Mutating a minibinder against a Hathewaya bis(5'-nucleosyl)-tetraphosphatase

The starting design was a helical minibinder of 64 residues that lay against the symmetrical bis(5'-nucleosyl)-tetraphosphatase of Hathewaya, mainly through its third helix. All structures and binding effects described here came from a structure prediction model, and none from laboratory measurement.

Target sequence: MWSEDKIDKYLRDNLKENRYIHTYGVVKAAEELSEIYGVNKEKARLASLLHDCAKYLSKEEIFDILHSEHIKLDEIIRHMPDIMHGVCAAIIAKNLMGVHDEEVLEAVRCHTTGKANMTNLDKIIYLADCIEENRKYSGVDELRDLSRDNLDEAVIKALEQTMLYVIKNGHLLHPETIKARNYLILNHRYLK

Starting design: MSEELAKSGILSLEEARALVKRALKDPKAAYFFKALARIYRRRGGNEEIVQAFLDAFEEVKKKH

Co-folded model of the target and the binder:
Amino acid sequence: MWSEDKIDKYLRDNLKENRYIHTYGVVKAAEELSEIYGVNKEKARLASLLHDCAKYLSKEEIFDILHSEHIKLDEIIRHMPDIMHGVCAAIIAKNLMGVHDEEVLEAVRCHTTGKANMTNLDKIIYLADCIEENRKYSGVDELRDLSRDNLDEAVIKALEQTMLYVIKNGHLLHPETIKARNYLILNHRYLK
Amino acid sequence: MSEELAKSGILSLEEARALVKRALKDPKAAYFFKALARIYRRRGGNEEIVQAFLDAFEEVKKKH
Repeated sequence: MWSEDKIDKYLRDNLKENRYIHTYGVVKAAEELSEIYGVNKEKARLASLLHDCAKYLSKEEIFDILHSEHIKLDEIIRHMPDIMHGVCAAIIAKNLMGVHDEEVLEAVRCHTTGKANMTNLDKIIYLADCIEENRKYSGVDELRDLSRDNLDEAVIKALEQTMLYVIKNGHLLHPETIKARNYLILNHRYLK
Repeated sequence: MSEELAKSGILSLEEARALVKRALKDPKAAYFFKALARIYRRRGGNEEIVQAFLDAFEEVKKKH
């Protein structure tokens, strides 16, 4: 596996400055949440470092990487390839950087859409991406406060904010985001 | 290749050679190295490594 310094070098070479700064904002937020919720801090740090490493891939690069892993392109992916940068980041982390921790790879993979039955690590990375200190949107401070108090409710809120934004702007909504929210609603509110 | 590696800083010759060997054995893995070649070239990476990835991809494609 690459050292953290080598991963950092890759990030500096491949990310725009604002995305590089965002990455370390996510590291900080994920480490804080991992302490609160009893998740392995080193895994949270690594997943955070990796999560956006594929952010600026071209459409052709995304499709080639997905094809290398036998991932079929559906109409949502064809029209919104950037949604797959988490999956591509996990493939790059595994095949180039030698990351073999499946918990870390899954947190990276699903950080863009969520998924049904996210682990606490998955939830923390998803949430840290939304609340890191450089985020400046209406409601972010309320989500930050909720994040420290109730992980599942914070993730539900973050998923709802994404869905409302996507719908308001007339964009395609990925089905995994709906599945992620419905799983949490059922298992946190109804069946709990 | 040594002087070009000093500019890119991310892959050693040995690492690139190992990656290329996997591309030659697995046709679908070749597409990963095609993407890597583009990424590496876009950031001013070592052109010898870029060409090794592209050559590996083309060799696999000719067999299929």

Along that helix, Phe32, Ala35, Leu36 and Ile39 covered a largely hydrophobic patch formed by the target's Leu57, Ile65, Ile91, Ile92 and Leu96. Beside it, the binder's Lys34, Arg38 and Arg42 formed salt bridges with an acidic stretch comprising Glu60, Glu61 and Asp64. Binder loops reached the target's N-terminal region through Ile10 and Arg43. Each round mutated the parent sequence, meaning the best design up to that point.

The first round made K28R, at a third-helix lysine that rested against the target's Ser68 and His70 and hydrogen-bonded to the latter. For binding to the target, the mutation was predicted to be neutral, and the parent was kept. Arginine touched the same residues without the hydrogen bond, suggesting that this bond contributed little.

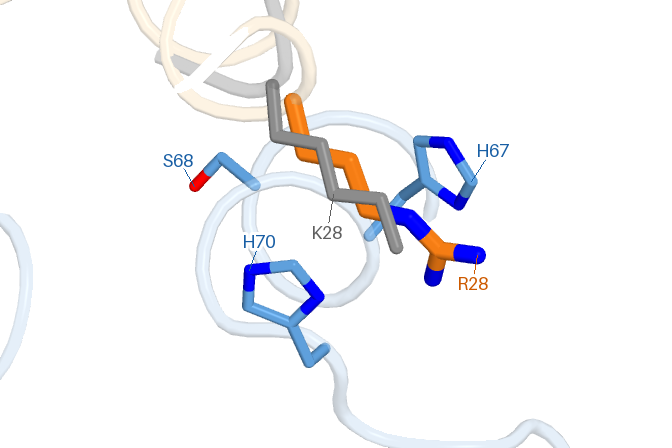
K28R near the target's His67, Ser68 and His70, with the old side chain in gray, the new one in orange and target residues in blue. Here and below, any dashes link polar atoms that lie close in one sampled model; the discussion ignores those that don't recur across predictions.

The next round combined F32M and A35I. Phe32 had lain against the target's Ile91, Ile92 and Asn95, and Ala35 against Glu61 and Ile65. Due to this pair, the modelled interaction was severely undermined, and both were discarded. The variant could not be placed reliably on the target. Losing a rigid aromatic ring or forcing a branched side chain into an alanine's space could have spoiled the fit, but the effects were not separated.

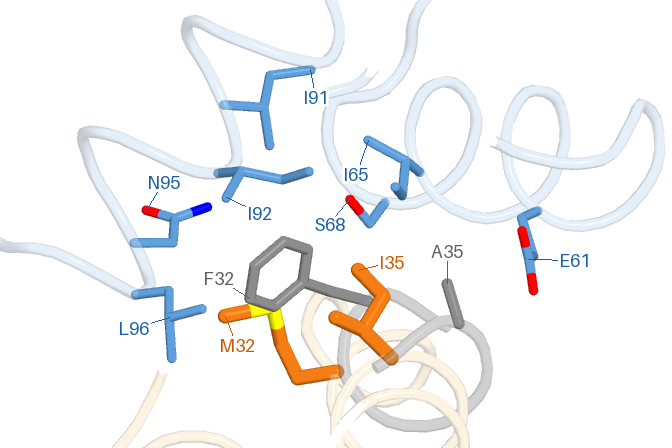
F32M and A35I laid onto the parent's pose, near the target's Glu61, Ile65, Ile91, Ile92, Asn95 and Leu96.

Y31F removed the hydroxyl from a ring that contacted the target's Asp64, His67 and Ser68. When assessed, the binder was predicted to perform like the parent sequence, which was retained. Phenylalanine kept those contacts, so the ring probably did the work at this position.

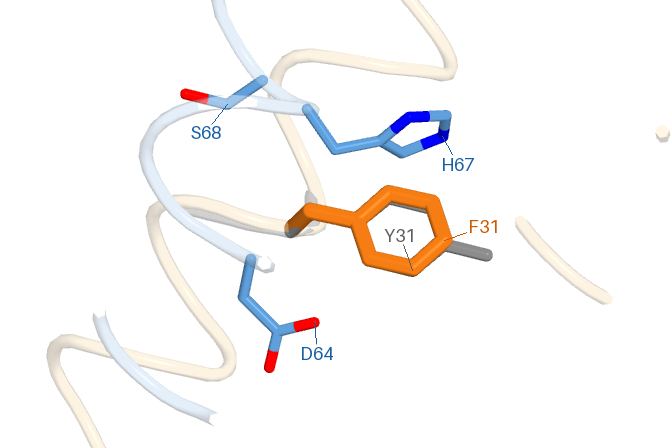
Y31F beside the target's Asp64, His67 and Ser68.

R38P replaced a third-helix arginine that formed a salt bridge with the target's Glu60 and leaned on Glu61. In predicted standing, the variant outperformed the parent sequence and took its place. Proline had no persistent target contact, but the binder's Phe32 gained Leu96, Ala35 gained Asp64, and Arg22 gained a hydrogen bond to Asn95. Some contacts of Ile10, Lys28 and Tyr31 disappeared. Proline usually strains a helix and may have reseated this one, although the contacts did not clearly explain the gain.

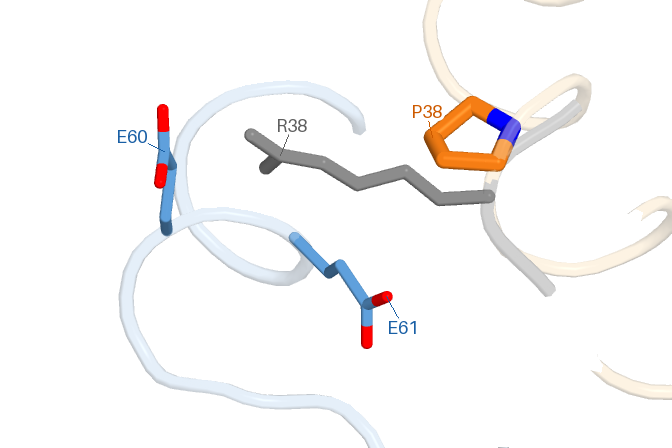
R38P opposite the target's Glu60 and Glu61.

G44F altered the loop after the third helix, at a glycine with no lasting target contact. With this mutation, the predicted association seemed to deteriorate sharply, and it was dropped. Phenylalanine only grazed the target's Tyr10, Asp13 and Asn14. Glycine permits backbone angles that other residues adopt poorly, and the loop may have depended on that freedom.

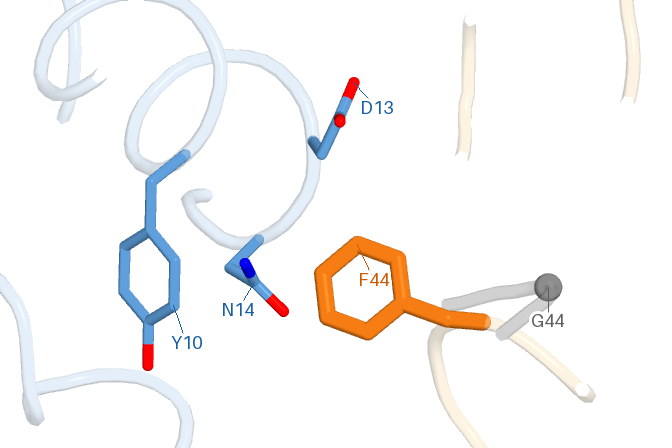
G44F near the target's Tyr10, Asp13 and Asn14.

The following round paired L11M with V50A. Leu11, in a loop, brushed the target's Trp2 and Leu96, while Val50, in the fourth helix, made no regular contact. As modelled, the pair appeared to enhance binding, and both mutations entered the parent sequence. Met11 lightly touched the target's Lys6, Asn95 and Leu96, and Ala50 stayed clear. The whole binder shifted: Ile10 gave up packing on Trp2, Lys6 and Lys9, new backbone hydrogen bonds joined Gly9 to Lys6 and Ile10 to Trp2, and Leu19 reached Asn95. This reseating plausibly explained the gain, though neither mutation could be credited alone.

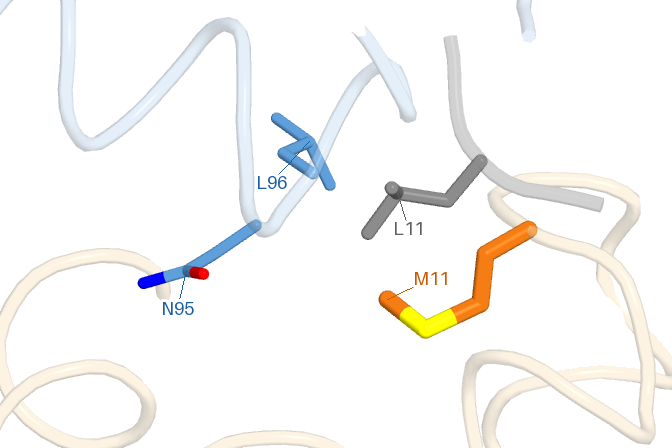
L11M near the target's Asn95 and Leu96, with the old binder laid onto the new pose.

G44F was then tried in the new parent, where the glycine still had no stable target contact. For binding, it was predicted to be strongly detrimental and was again discarded. This time no dependable pose emerged. A similar result in both backgrounds supported the inference that the loop needed a small or flexible residue.

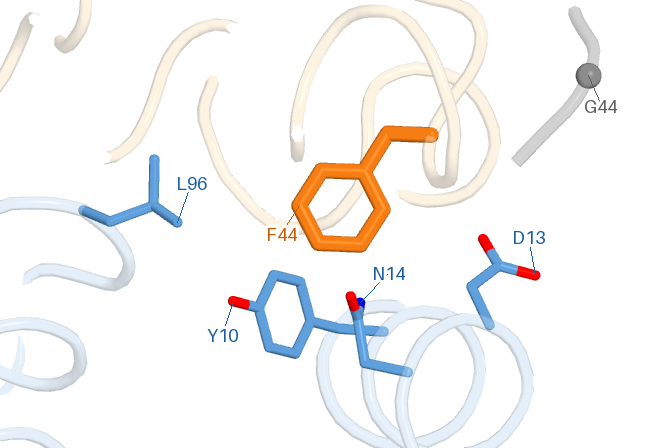
G44F laid onto the parent's pose, near the target's Tyr10, Asp13, Asn14 and Leu96.

R22K changed a second-helix arginine that by now hydrogen-bonded to the backbone of the target's Ser68 and formed a salt bridge with Glu69. The computed interaction was essentially undisturbed by the mutation, and arginine stayed. Lysine preserved only the salt bridge, suggesting that a positive charge near Glu69 sufficed.

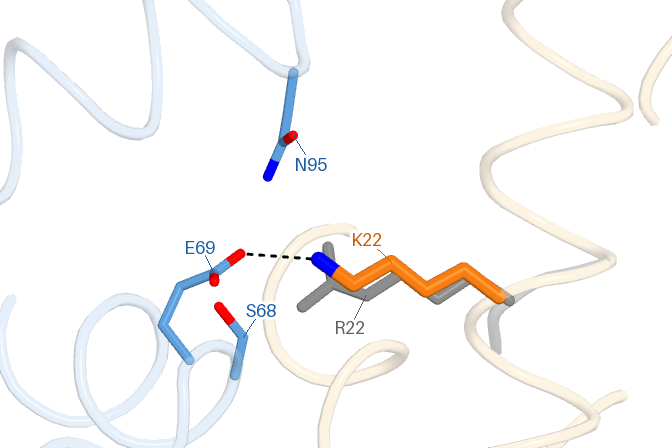
R22K among the target's Ser68, Glu69 and Asn95.

I10V shortened a loop residue that touched the target's Leu96 and made backbone hydrogen bonds with Trp2 and Lys6. On assessment, the modelled binder performed like the parent sequence, which stood. Valine kept all these interactions, probably because backbone bonds depend little on side-chain length and the smaller group still reached Leu96.

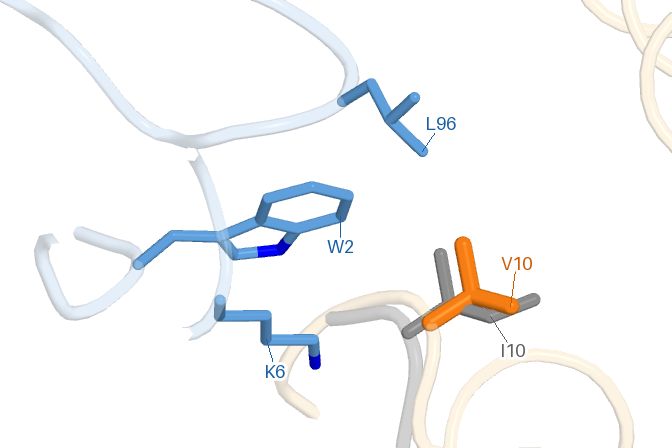
I10V beside the target's Trp2, Lys6 and Leu96.

P38R restored the original residue where proline now rested on the target's Glu61. Set against the parent sequence, the variant was predicted to outperform it and became the new parent. Arginine formed salt bridges with both Glu60 and Glu61, while the binder's Tyr40 lost contact with Leu96. Since the opposite mutation had helped earlier, the preference evidently depended on context. In the shifted pose, a polar side chain may have reached the glutamates more usefully, and removing proline may also have steadied the helix.

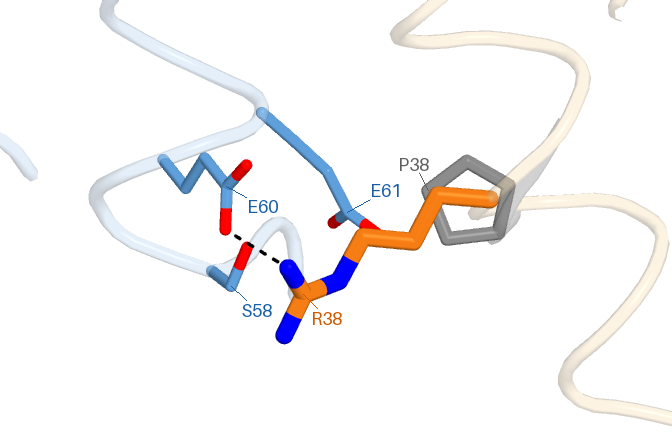
P38R facing the target's Ser58, Glu60 and Glu61.

R43M replaced the loop arginine that lay against the target's Asp13 and hydrogen-bonded to its backbone. With methionine there, the modelled association seemed to deteriorate greatly, and the mutation was rejected. Met43 contacted the target's Tyr10, Asp13 and Asn14 but could not supply the hydrogen bond. The more distant Gly9–Lys6, Ile10–Trp2 and Leu19–Asn95 links between binder and target also vanished, so arginine probably helped anchor the whole pose.

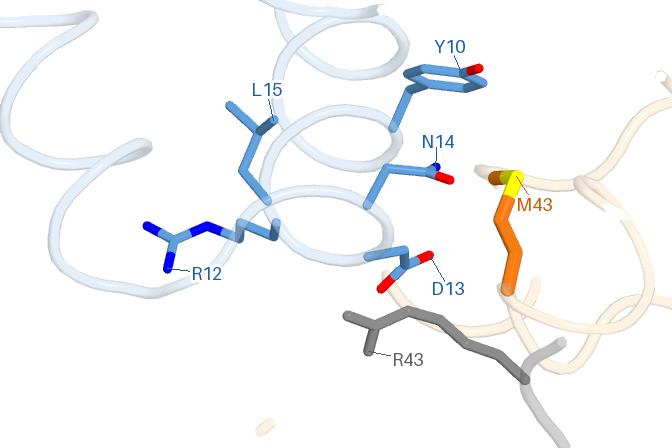
R43M near the target's Tyr10, Arg12, Asp13, Asn14 and Leu15.

R17K concerned a second-helix residue with no sustained target contact. In the model, it appeared to leave binding unaffected and was not carried forward. Lysine likewise stayed off the target, and keeping the charge presumably preserved the binder's surface.

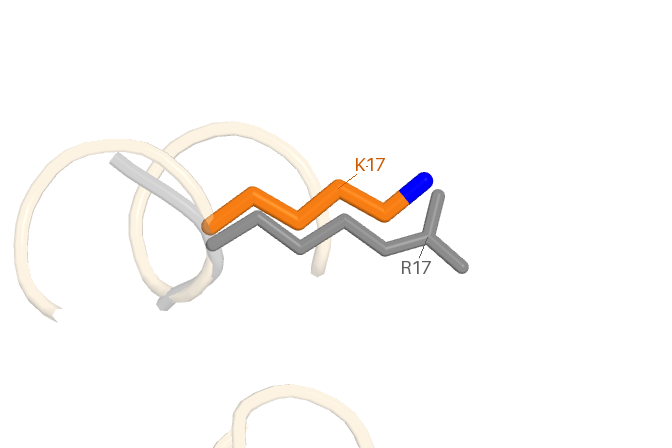
R17K, with no target residue close enough to be drawn.

R22P and Y31D were introduced together. Arg22 had engaged the target's Ser68 and Glu69, and Tyr31 had rested on Asp64 and His67. For binding, the combination was predicted to be highly detrimental, and the parent was kept. Pro22 lost touch with the target, Asp31 merely skimmed Ser68 and His70, and the binder moved, breaking the links made by its Gly9, Ile10 and Leu19. Proline removed a charge and may have distorted the second helix, while aspartate replaced a ring with a negative charge near an acidic surface. Either or both could have been responsible.

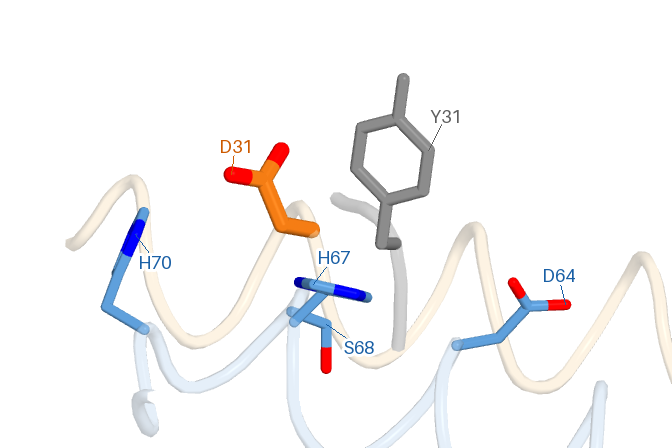
Y31D near the target's Asp64, His67, Ser68 and His70.

L36R placed a charge at a third-helix position that contacted the target's Leu96. Due to this mutation, the predicted interaction was badly undermined, and leucine was retained. Arginine instead lay against the target's Tyr10 and hydrogen-bonded to it, while the binder's Arg43 lost Asp13 and Arg38 lost its bridge to Glu61. The new bond apparently could not repay the loss of hydrophobic packing and of these neighbouring interactions.

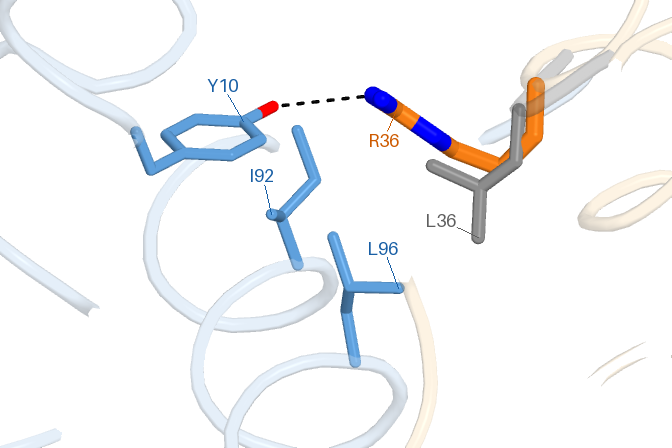
L36R among the target's Tyr10, Ile92 and Leu96.

R38Q removed the charge that paired with the target's Glu60 and Glu61. When assessed, the variant was expected to bind about as well as the parent sequence, which remained in place. Glutamine hydrogen-bonded to Glu60 and still lay against Glu61. A long polar side chain therefore seemed sufficient, and the earlier gain from P38R need not have come from charge.

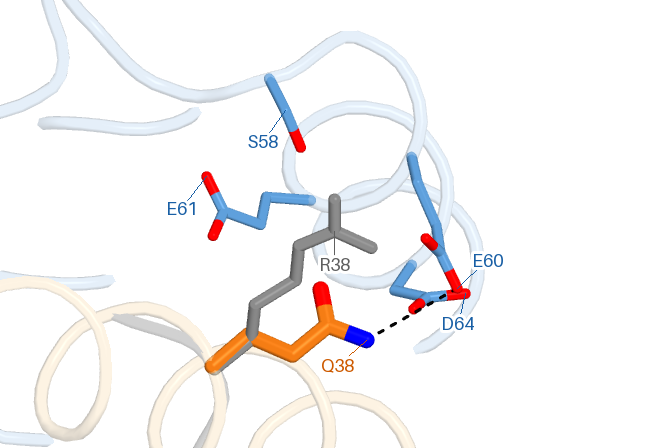
R38Q facing the target's Ser58, Glu60, Glu61 and Asp64.

The best design overall was the one produced by P38R, which differed from the start only by L11M and V50A. It was predicted to bind far better than the starting design, and its interface was modelled with confidence.

Final design: MSEELAKSGIMSLEEARALVKRALKDPKAAYFFKALARIYRRRGGNEEIAQAFLDAFEEVKKKH

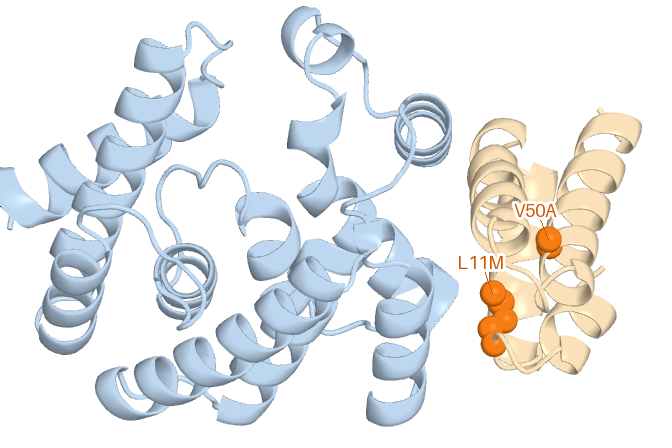
The final complex, with the target in pale blue, the binder in pale orange and the side chains that differ from the start as orange spheres.

Taken together, the predictions favored a helix presenting nonpolar side chains to the target's hydrophobic patch: Phe32 on Ile91 and Ile92, Ala35 on Ile65, Leu36 on Leu96 and Ile39 on Leu57. Around it, they favored an aromatic ring at binder position 31, a positive charge at 22 facing Glu69, and arginine at 43 to hold the backbone of Asp13. In the final pose, arginine or glutamine suited position 38, while the binder's Lys34 and Arg42 served the same acidic stretch but were never varied. The best models also joined the backbone of the binder's Gly9 and Ile10 to the target's Trp2 and Lys6, with Met11 and Ala50 present as a pair. The predictions disfavored a charge at position 36, a nonpolar replacement at 43, a bulky residue in place of Gly44, and the combinations of F32M with A35I and of R22P with Y31D.